A minibinder on the surface of SigW

The binder covers a mostly helical surface of SigW, an ECF sigma factor of bacterial RNA polymerase. A patch of leucines and isoleucines there is bordered by charged side chains, and nearby a histidine and two glutamines finish a helix. All the structures and binding effects described here come from computer prediction, with no laboratory measurement behind them.

Target sequence: MKNVEDYELIKQSISGDQYAFAQLLKRYKNLVYSVVLRMVNDVEQANDLAQEIFIKLYKNLDKYQPEYKFSTWLIRISTNHVIDYHRKRKQETVSIEEISYELTNDMTPEKQYVKKEEIKQLECAIKTLPDLYKIPIVLYHQQGLKYQEIADTIGEPLSKVKNRIFRGRKMIKENLEKGKGEGI

Starting binder, 65 residues: MSLVEKFIKEQGIMQGEQAKKLAEFMKEKQGLKGMSDEEIIEYYKKNRKEMEIAYLEVLLEEINE

Predicted starting complex, target first:
């Protein structure tokens, strides 16, 4: 069973077994990277944040409570680290815009071209969401967390989480409809 | 759980029900029908941009619901 294997790796890692910790990292590195990448727009910064999160994991692994899924606990650590990063940036500098890394794609016509245009618009709509809405949207739609799990993760009441997800989805839809103008 | 769904979860792309939706979408993509799960996984490992596009397509469907 996967939970049993993770539990044994975690116990061995807490005991100081560095090989067990390396196996744990190998198993979960993609999750950490994926969470961070969806929440920040700069790939190099996402890589730096992910490395910092692994260090945090190593230092705090003994605080993991086994009655929770390890993946959920790790998503929480990752998300809180991103939140702290965003807070520090607001205090130090202001001038970030989302760098438009947009996929300036191609253009070839046909139905595939029309589909690509909607996908570009969606990607842009998510990247331009304020963090207040972006983070709950990522946790809900990408990572499949339930509303209460998101509330616990970001430290907000359940009702605020539900409202932010509702509003975030609405903002995305409105952005997509402006970009279309025509029917589908 | 299919091998494609397991791959999606291991890559951290999506979890839960969303991973199932994405796996189904990836298996039904034109040009990949009839391939084994292992072949589909290998295709997406080599074509990471296509994996991102597939993720966004599933997300678009969810948001339009």

The binder's fourth helix lays Leu56, Leu59 and Leu60 across the target patch formed by Ile119, Leu122 and Ile126. Its loop from Gly12 to Gln15 makes backbone hydrogen bonds to target Ser34 and Gln142. Each step is made on, and compared with, the best design so far, called the baseline.

The first step, L32V, ranks higher. This binder loop position has no lasting contact with SigW as either leucine or valine. Binder Ile63 gains a backbone hydrogen bond to target Arg169, but how the smaller side chain would bring that about is unclear. Val32 joins the baseline.

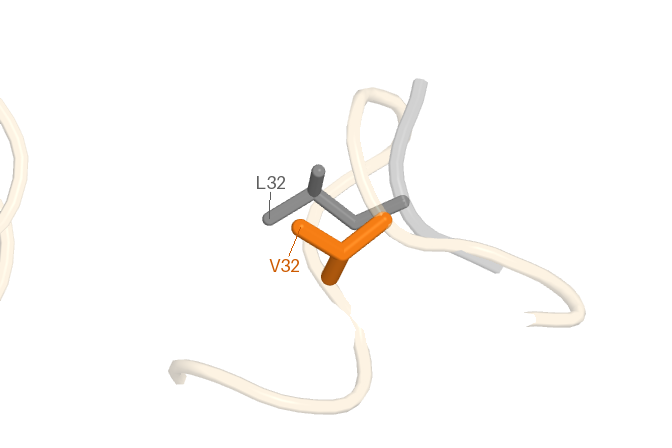
L32V is shown with the old side chain in gray and the new in orange; target residues, blue in the other close-ups, are too distant to appear. Here and below, any dashes link polar atoms that lie close in one sampled model; the text counts only contacts that most of the models share.

With E50V, the ranking stays about level. Neither the acid nor the valine on the fourth helix engages the target steadily, and binder Ile63 loses a backbone hydrogen bond to target Lys173 at no evident cost. The baseline keeps Glu50.

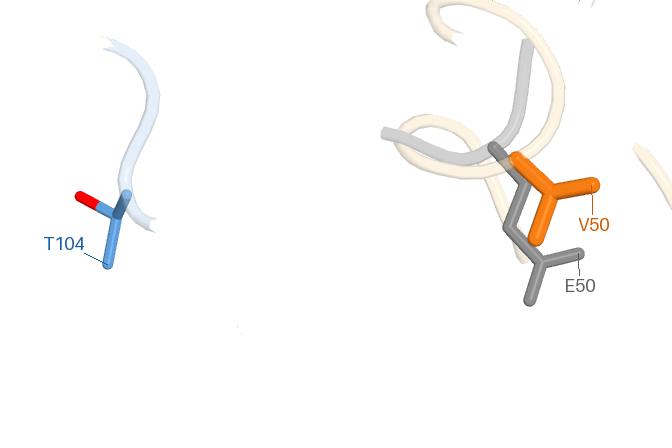
E50V is shown with target Thr104.

L60S comes out far behind in the prediction. Binder Leu60 rests against target Glu118, Ile119 and Leu122, whereas serine only grazes Leu122. A small hydroxyl side chain probably leaves this greasy surface poorly covered, and the leucine stays.

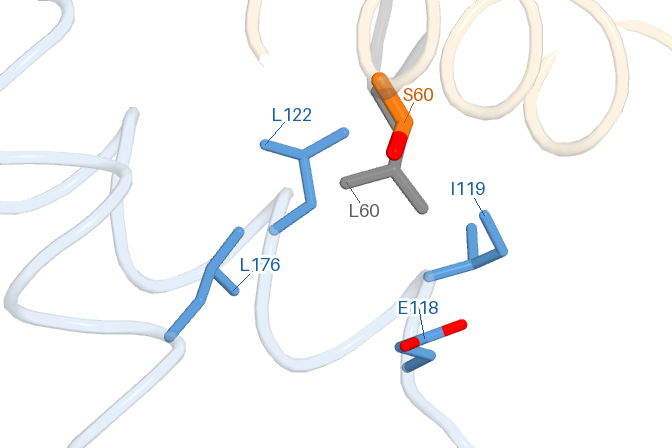
L60S is shown with target Glu118, Ile119, Leu122 and Leu176.

Next, E57S is predicted to bind more weakly. Binder Glu57 lies against target Ile119, while serine makes only glancing contact with it and with Lys115. Glutamate has methylene groups as well as a charge, and these may help cover the edge of the patch. The change is dropped.

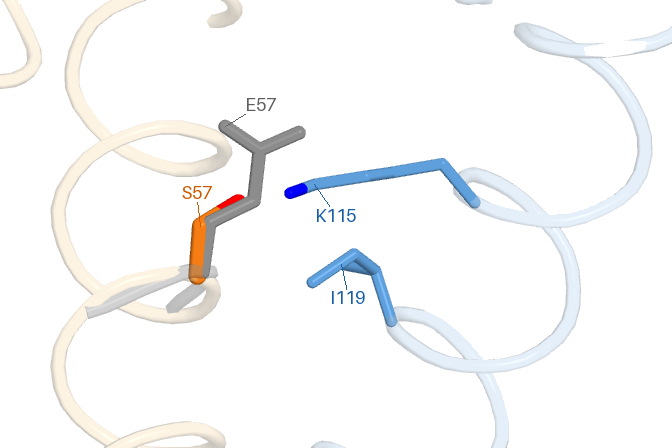
E57S appears beside target Lys115 and Ile119.

Q15E ranks far lower. In the binder's loop, Gln15 fits against target Leu31 and Gln143 and pairs its backbone with that of Gln142. With glutamate, the binder cannot be placed reliably. The two side chains are nearly the same shape, which suggests trouble from partly burying a charge or losing the amide. Gln15 stays.

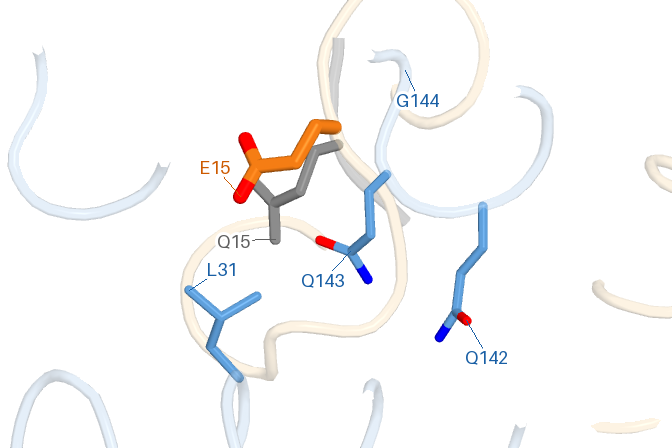
Q15E, laid onto the earlier design's pose, is shown with target Leu31, Gln142, Gln143 and Gly144.

The paired changes E62L and N64M come out far ahead in the prediction. Near the end of the fourth helix, binder residue 62 gives up its hydrogen bond to target His141 but keeps its backbone bond to Arg169. Met64 settles against target Lys173, which the asparagine only brushed, while binder Ile63 loses its packing and backbone bond with that lysine. Methionine may suit the lysine's hydrocarbon stem, and leucine may spare the cost of stripping water from an acid, but their shares cannot be separated. Both are carried forward.

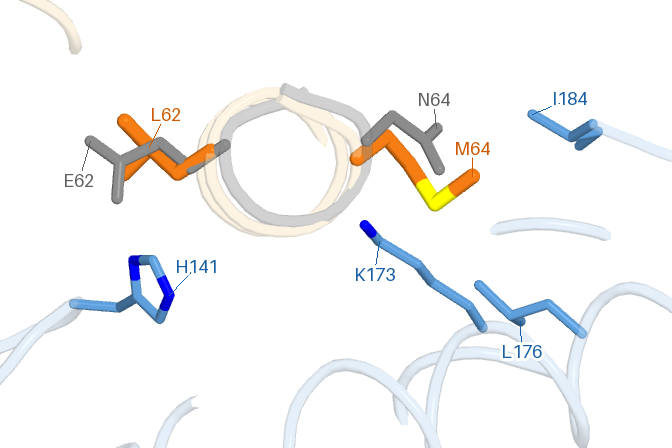
E62L and N64M are shown with target His141, Lys173, Leu176 and Ile184.

Together, M14N and L56I rank far lower. In the baseline, binder Met14 lies on target Gln142, and binder Leu56 on target Ile119, Leu122 and Glu123. The variant has no dependable placement. Asparagine offers less nonpolar surface than methionine, and isoleucine branches closer to the helix backbone than leucine, so either could spoil the fit. Neither is kept.

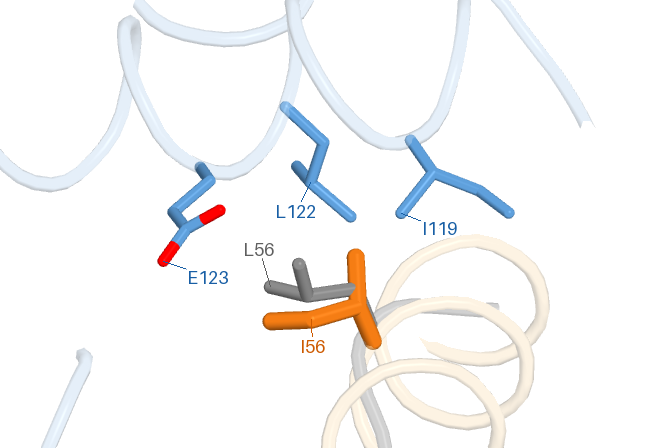
L56I is shown with target Ile119, Leu122 and Glu123.

R48P is predicted to bind more weakly. Position 48, in the binder's fourth helix, has no consistent target contact before or after, yet binder Gln15 loses its packing against target Leu31, as does binder Gln18 against target His141. Proline restricts the backbone and lacks an amide hydrogen, so it may shift how the fold presents those residues. Arg48 remains.

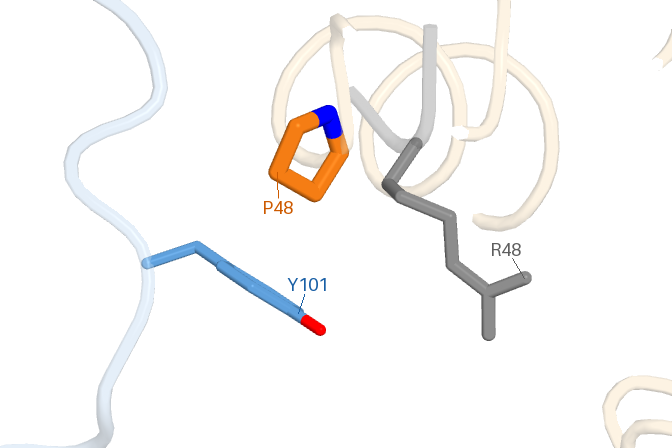
R48P appears with target Tyr101.

Y55H falls far behind in the prediction. Binder Tyr55 leans on target Arg38 and Gln142. Histidine keeps the Gln142 contact and hydrogen-bonds to Arg38, but binder Glu52 loses both its salt bridge to that arginine and its proximity to the like-charged target Glu123. The broader tyrosine ring may hold the arginine in position, a job the new bond apparently does not replace. The tyrosine is retained.

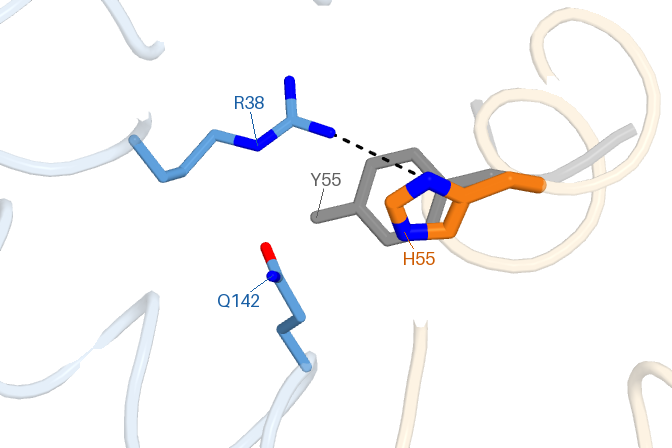
Y55H is shown with target Arg38 and Gln142.

With G12I, the design ranks far lower. Binder Gly12 hydrogen-bonds through its backbone to target Ser34, and the isoleucine variant finds no convincing position on SigW. The loop may need a backbone conformation that glycine adopts easily, or there may be no room for a branched side chain. Gly12 stays.

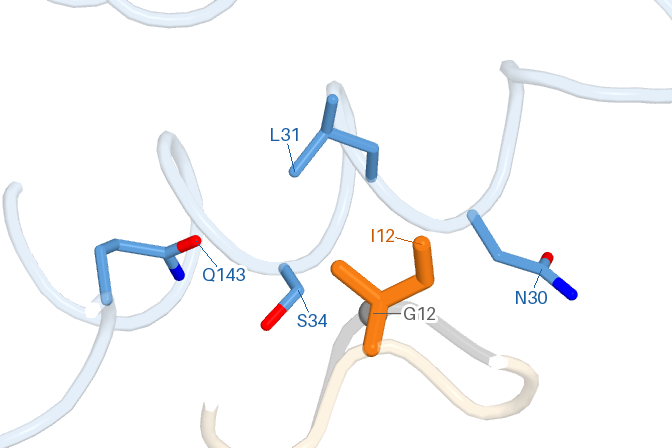
G12I is shown among target Asn30, Leu31, Ser34 and Gln143.

M64F is predicted to bind much more weakly. The phenylalanine keeps methionine's contact with target Lys173 and also reaches Leu176, and binder Ile63 regains its packing on that lysine. Elsewhere, binder Gln18 no longer rests on target His141. A rigid ring might nudge the whole binder where a flexible methionine adapts, though the contacts do not explain so large a drop. Met64 is kept.

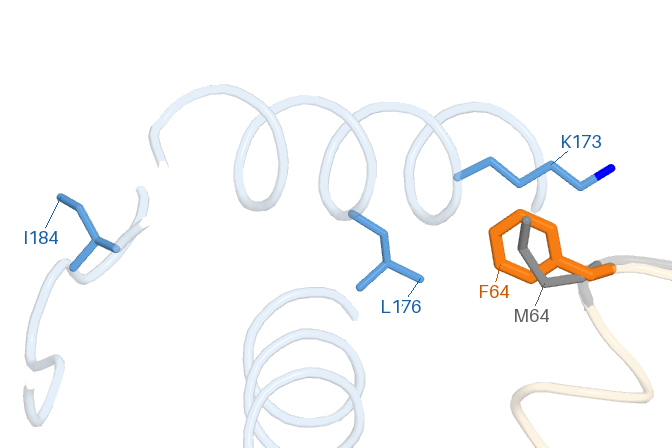
M64F is shown with target Lys173, Leu176 and Ile184.

The combination of E57R and L62K ranks far lower. In the current baseline, binder Glu57 lies against target Lys115 and Ile119 and forms a salt bridge with the lysine, while the backbone of binder Leu62 bonds to target Arg169. The variant's placement is too uncertain to read. Both changes bring positive charge toward basic target residues, so repulsion is plausible, but neither can be singled out. Both are discarded.

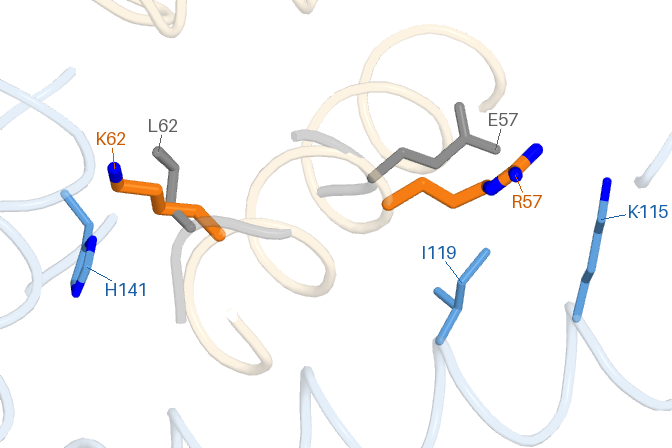
E57R and L62K appear with target Lys115, Ile119 and His141.

Back in the loop, Q15D comes out far behind in the prediction. Aspartate preserves the backbone pairing with target Gln142 and the contact with Gln143, but falls short of Leu31. Binder Ile13 also loses its backbone bond to target Gln142, and binder Gln18 its packing on target His141. As with glutamate, negative charge seems poorly tolerated here, and the baseline is unchanged.

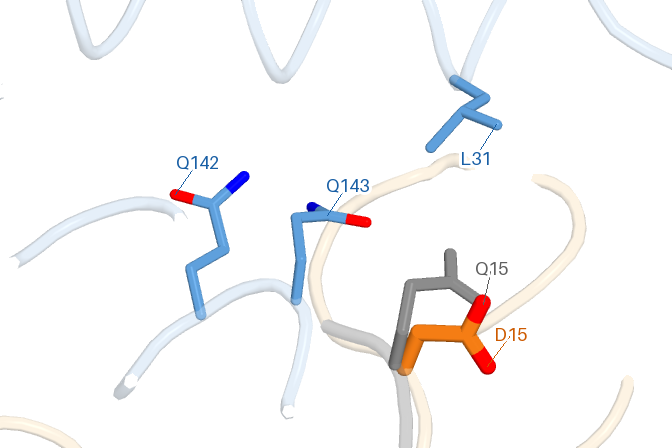
Q15D is shown with target Leu31, Gln142 and Gln143.

At the same position, Q15L ranks lower. Leucine reproduces glutamine's contacts with target Leu31 and Gln143 and its backbone pairing with Gln142, so no missing contact accounts for the result. Taken with the two acids, which fare worse still, it suggests that the site prefers a side chain that is both neutral and polar. Gln15 is retained.

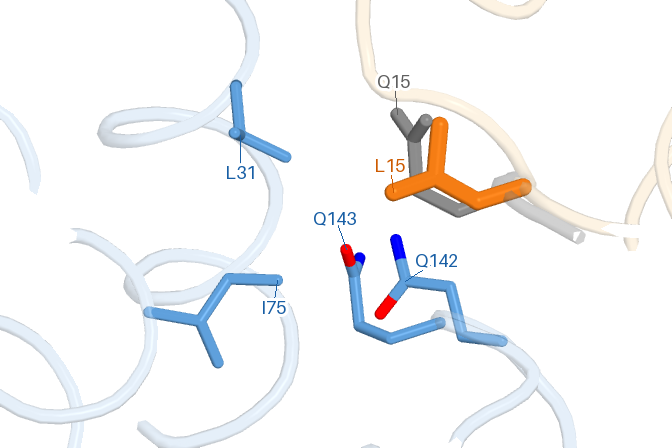
Q15L is shown with target Leu31, Ile75, Gln142 and Gln143.

For M64W, the prediction is much weaker binding. Tryptophan spreads beyond methionine's partner, target Lys173, to Leu176 and Glu177, and binder Gln18 again loses its packing on target His141. Both aromatic replacements touch more of SigW and do much worse, which hints that bulk at this helix end compromises the fit elsewhere. The methionine stays.

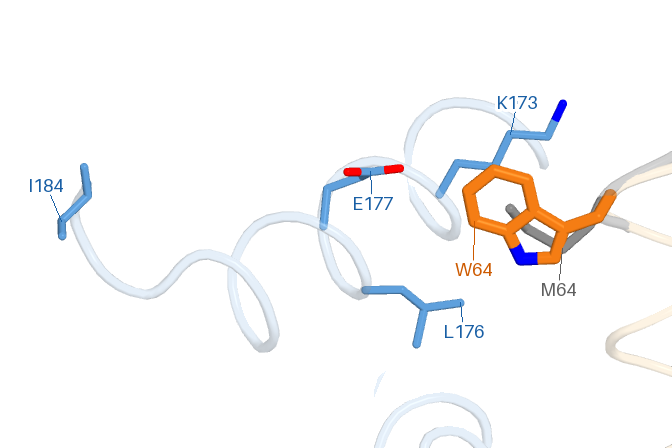
M64W appears with target Lys173, Leu176, Glu177 and Ile184.

Q18N is predicted to bind more tightly. On the binder's second helix, Gln18 hydrogen-bonds to the backbone of target Tyr140 and rests on His141. Asparagine, one methylene shorter, bonds to the backbone of His141 instead, perhaps with less flexibility to give up. The packing on His141 disappears here too, so its loss alone is unlikely to explain the earlier setbacks. Asn18 enters the baseline.

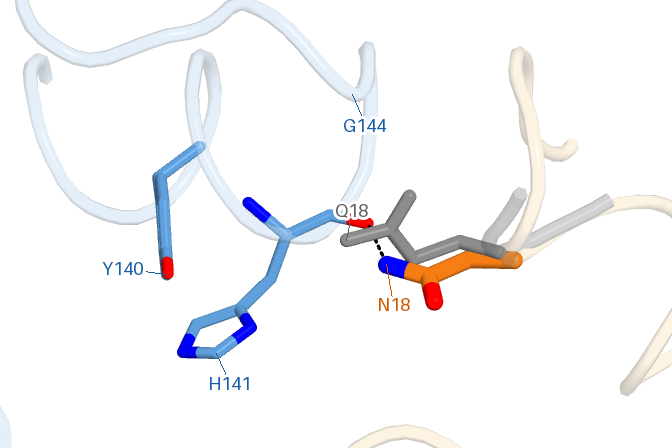
Q18N is shown with target Tyr140, His141 and Gly144.

Q11Y leaves the ranking essentially unchanged. On the binder's first helix, Gln11 just skims target Asn30 and Ser34, and tyrosine skims only Asn30. The ring seems to find little to settle against at this margin of the interface, and the change is not adopted.

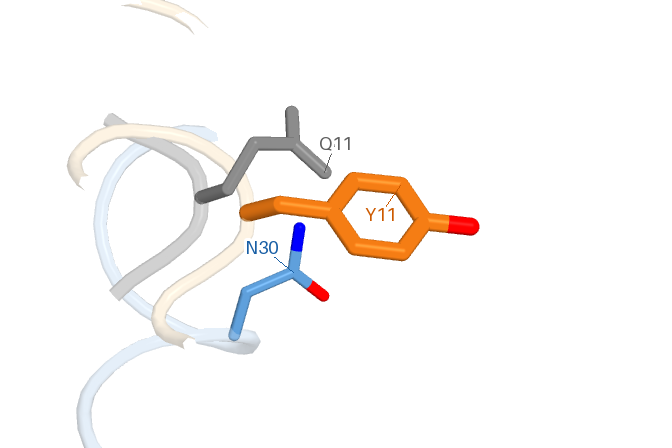
Q11Y appears beside target Asn30.

The best design overall carries L32V, E62L, N64M and Q18N. It ranks far higher than the starting binder, and its interface is predicted with confidence.

Final binder: MSLVEKFIKEQGIMQGENAKKLAEFMKEKQGVKGMSDEEIIEYYKKNRKEMEIAYLEVLLELIME

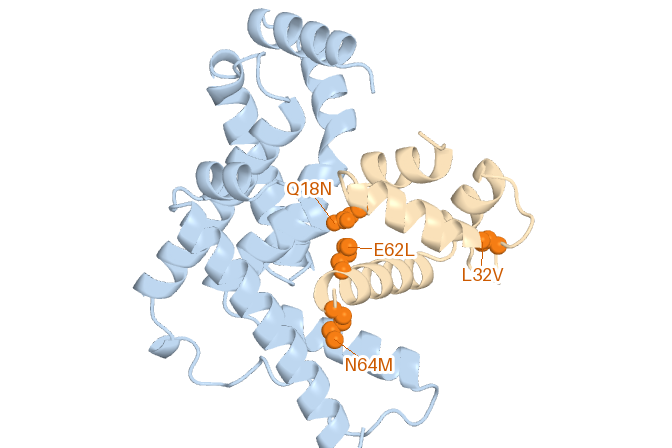
The whole final complex is shown with SigW in pale blue, the binder in pale orange and the side chains changed by Q18N, L32V, E62L and N64M as orange spheres.

The predictions favor a binder that covers SigW's nonpolar patch with a helix bearing leucines at 56, 59 and 60, with the most direct evidence for Leu60. At the charged rim, they favor binder Tyr55 and Glu52 against target Arg38, and the length and negative charge of binder Glu57 beside target Lys115 and Ile119. The helix does best ending in nonpolar Leu62, Ile63 and Met64, near target Arg169, Ile172 and Lys173. Around target His141 to Gln143, the preference is for backbone hydrogen bonds, made by a binder loop with glycine at 12 and neutral glutamine at 15, and supported by a short amide at 18.

The same predictions argue against serine at binder positions 57 and 60, an acid or leucine at 15, a bulky branched residue at 12, histidine at 55, proline at 48, and the pairing of Asn14 with Ile56. They also disfavor positive charges at 57 and 62 together, and aromatic rings at 64, even though those rings reach more of the target.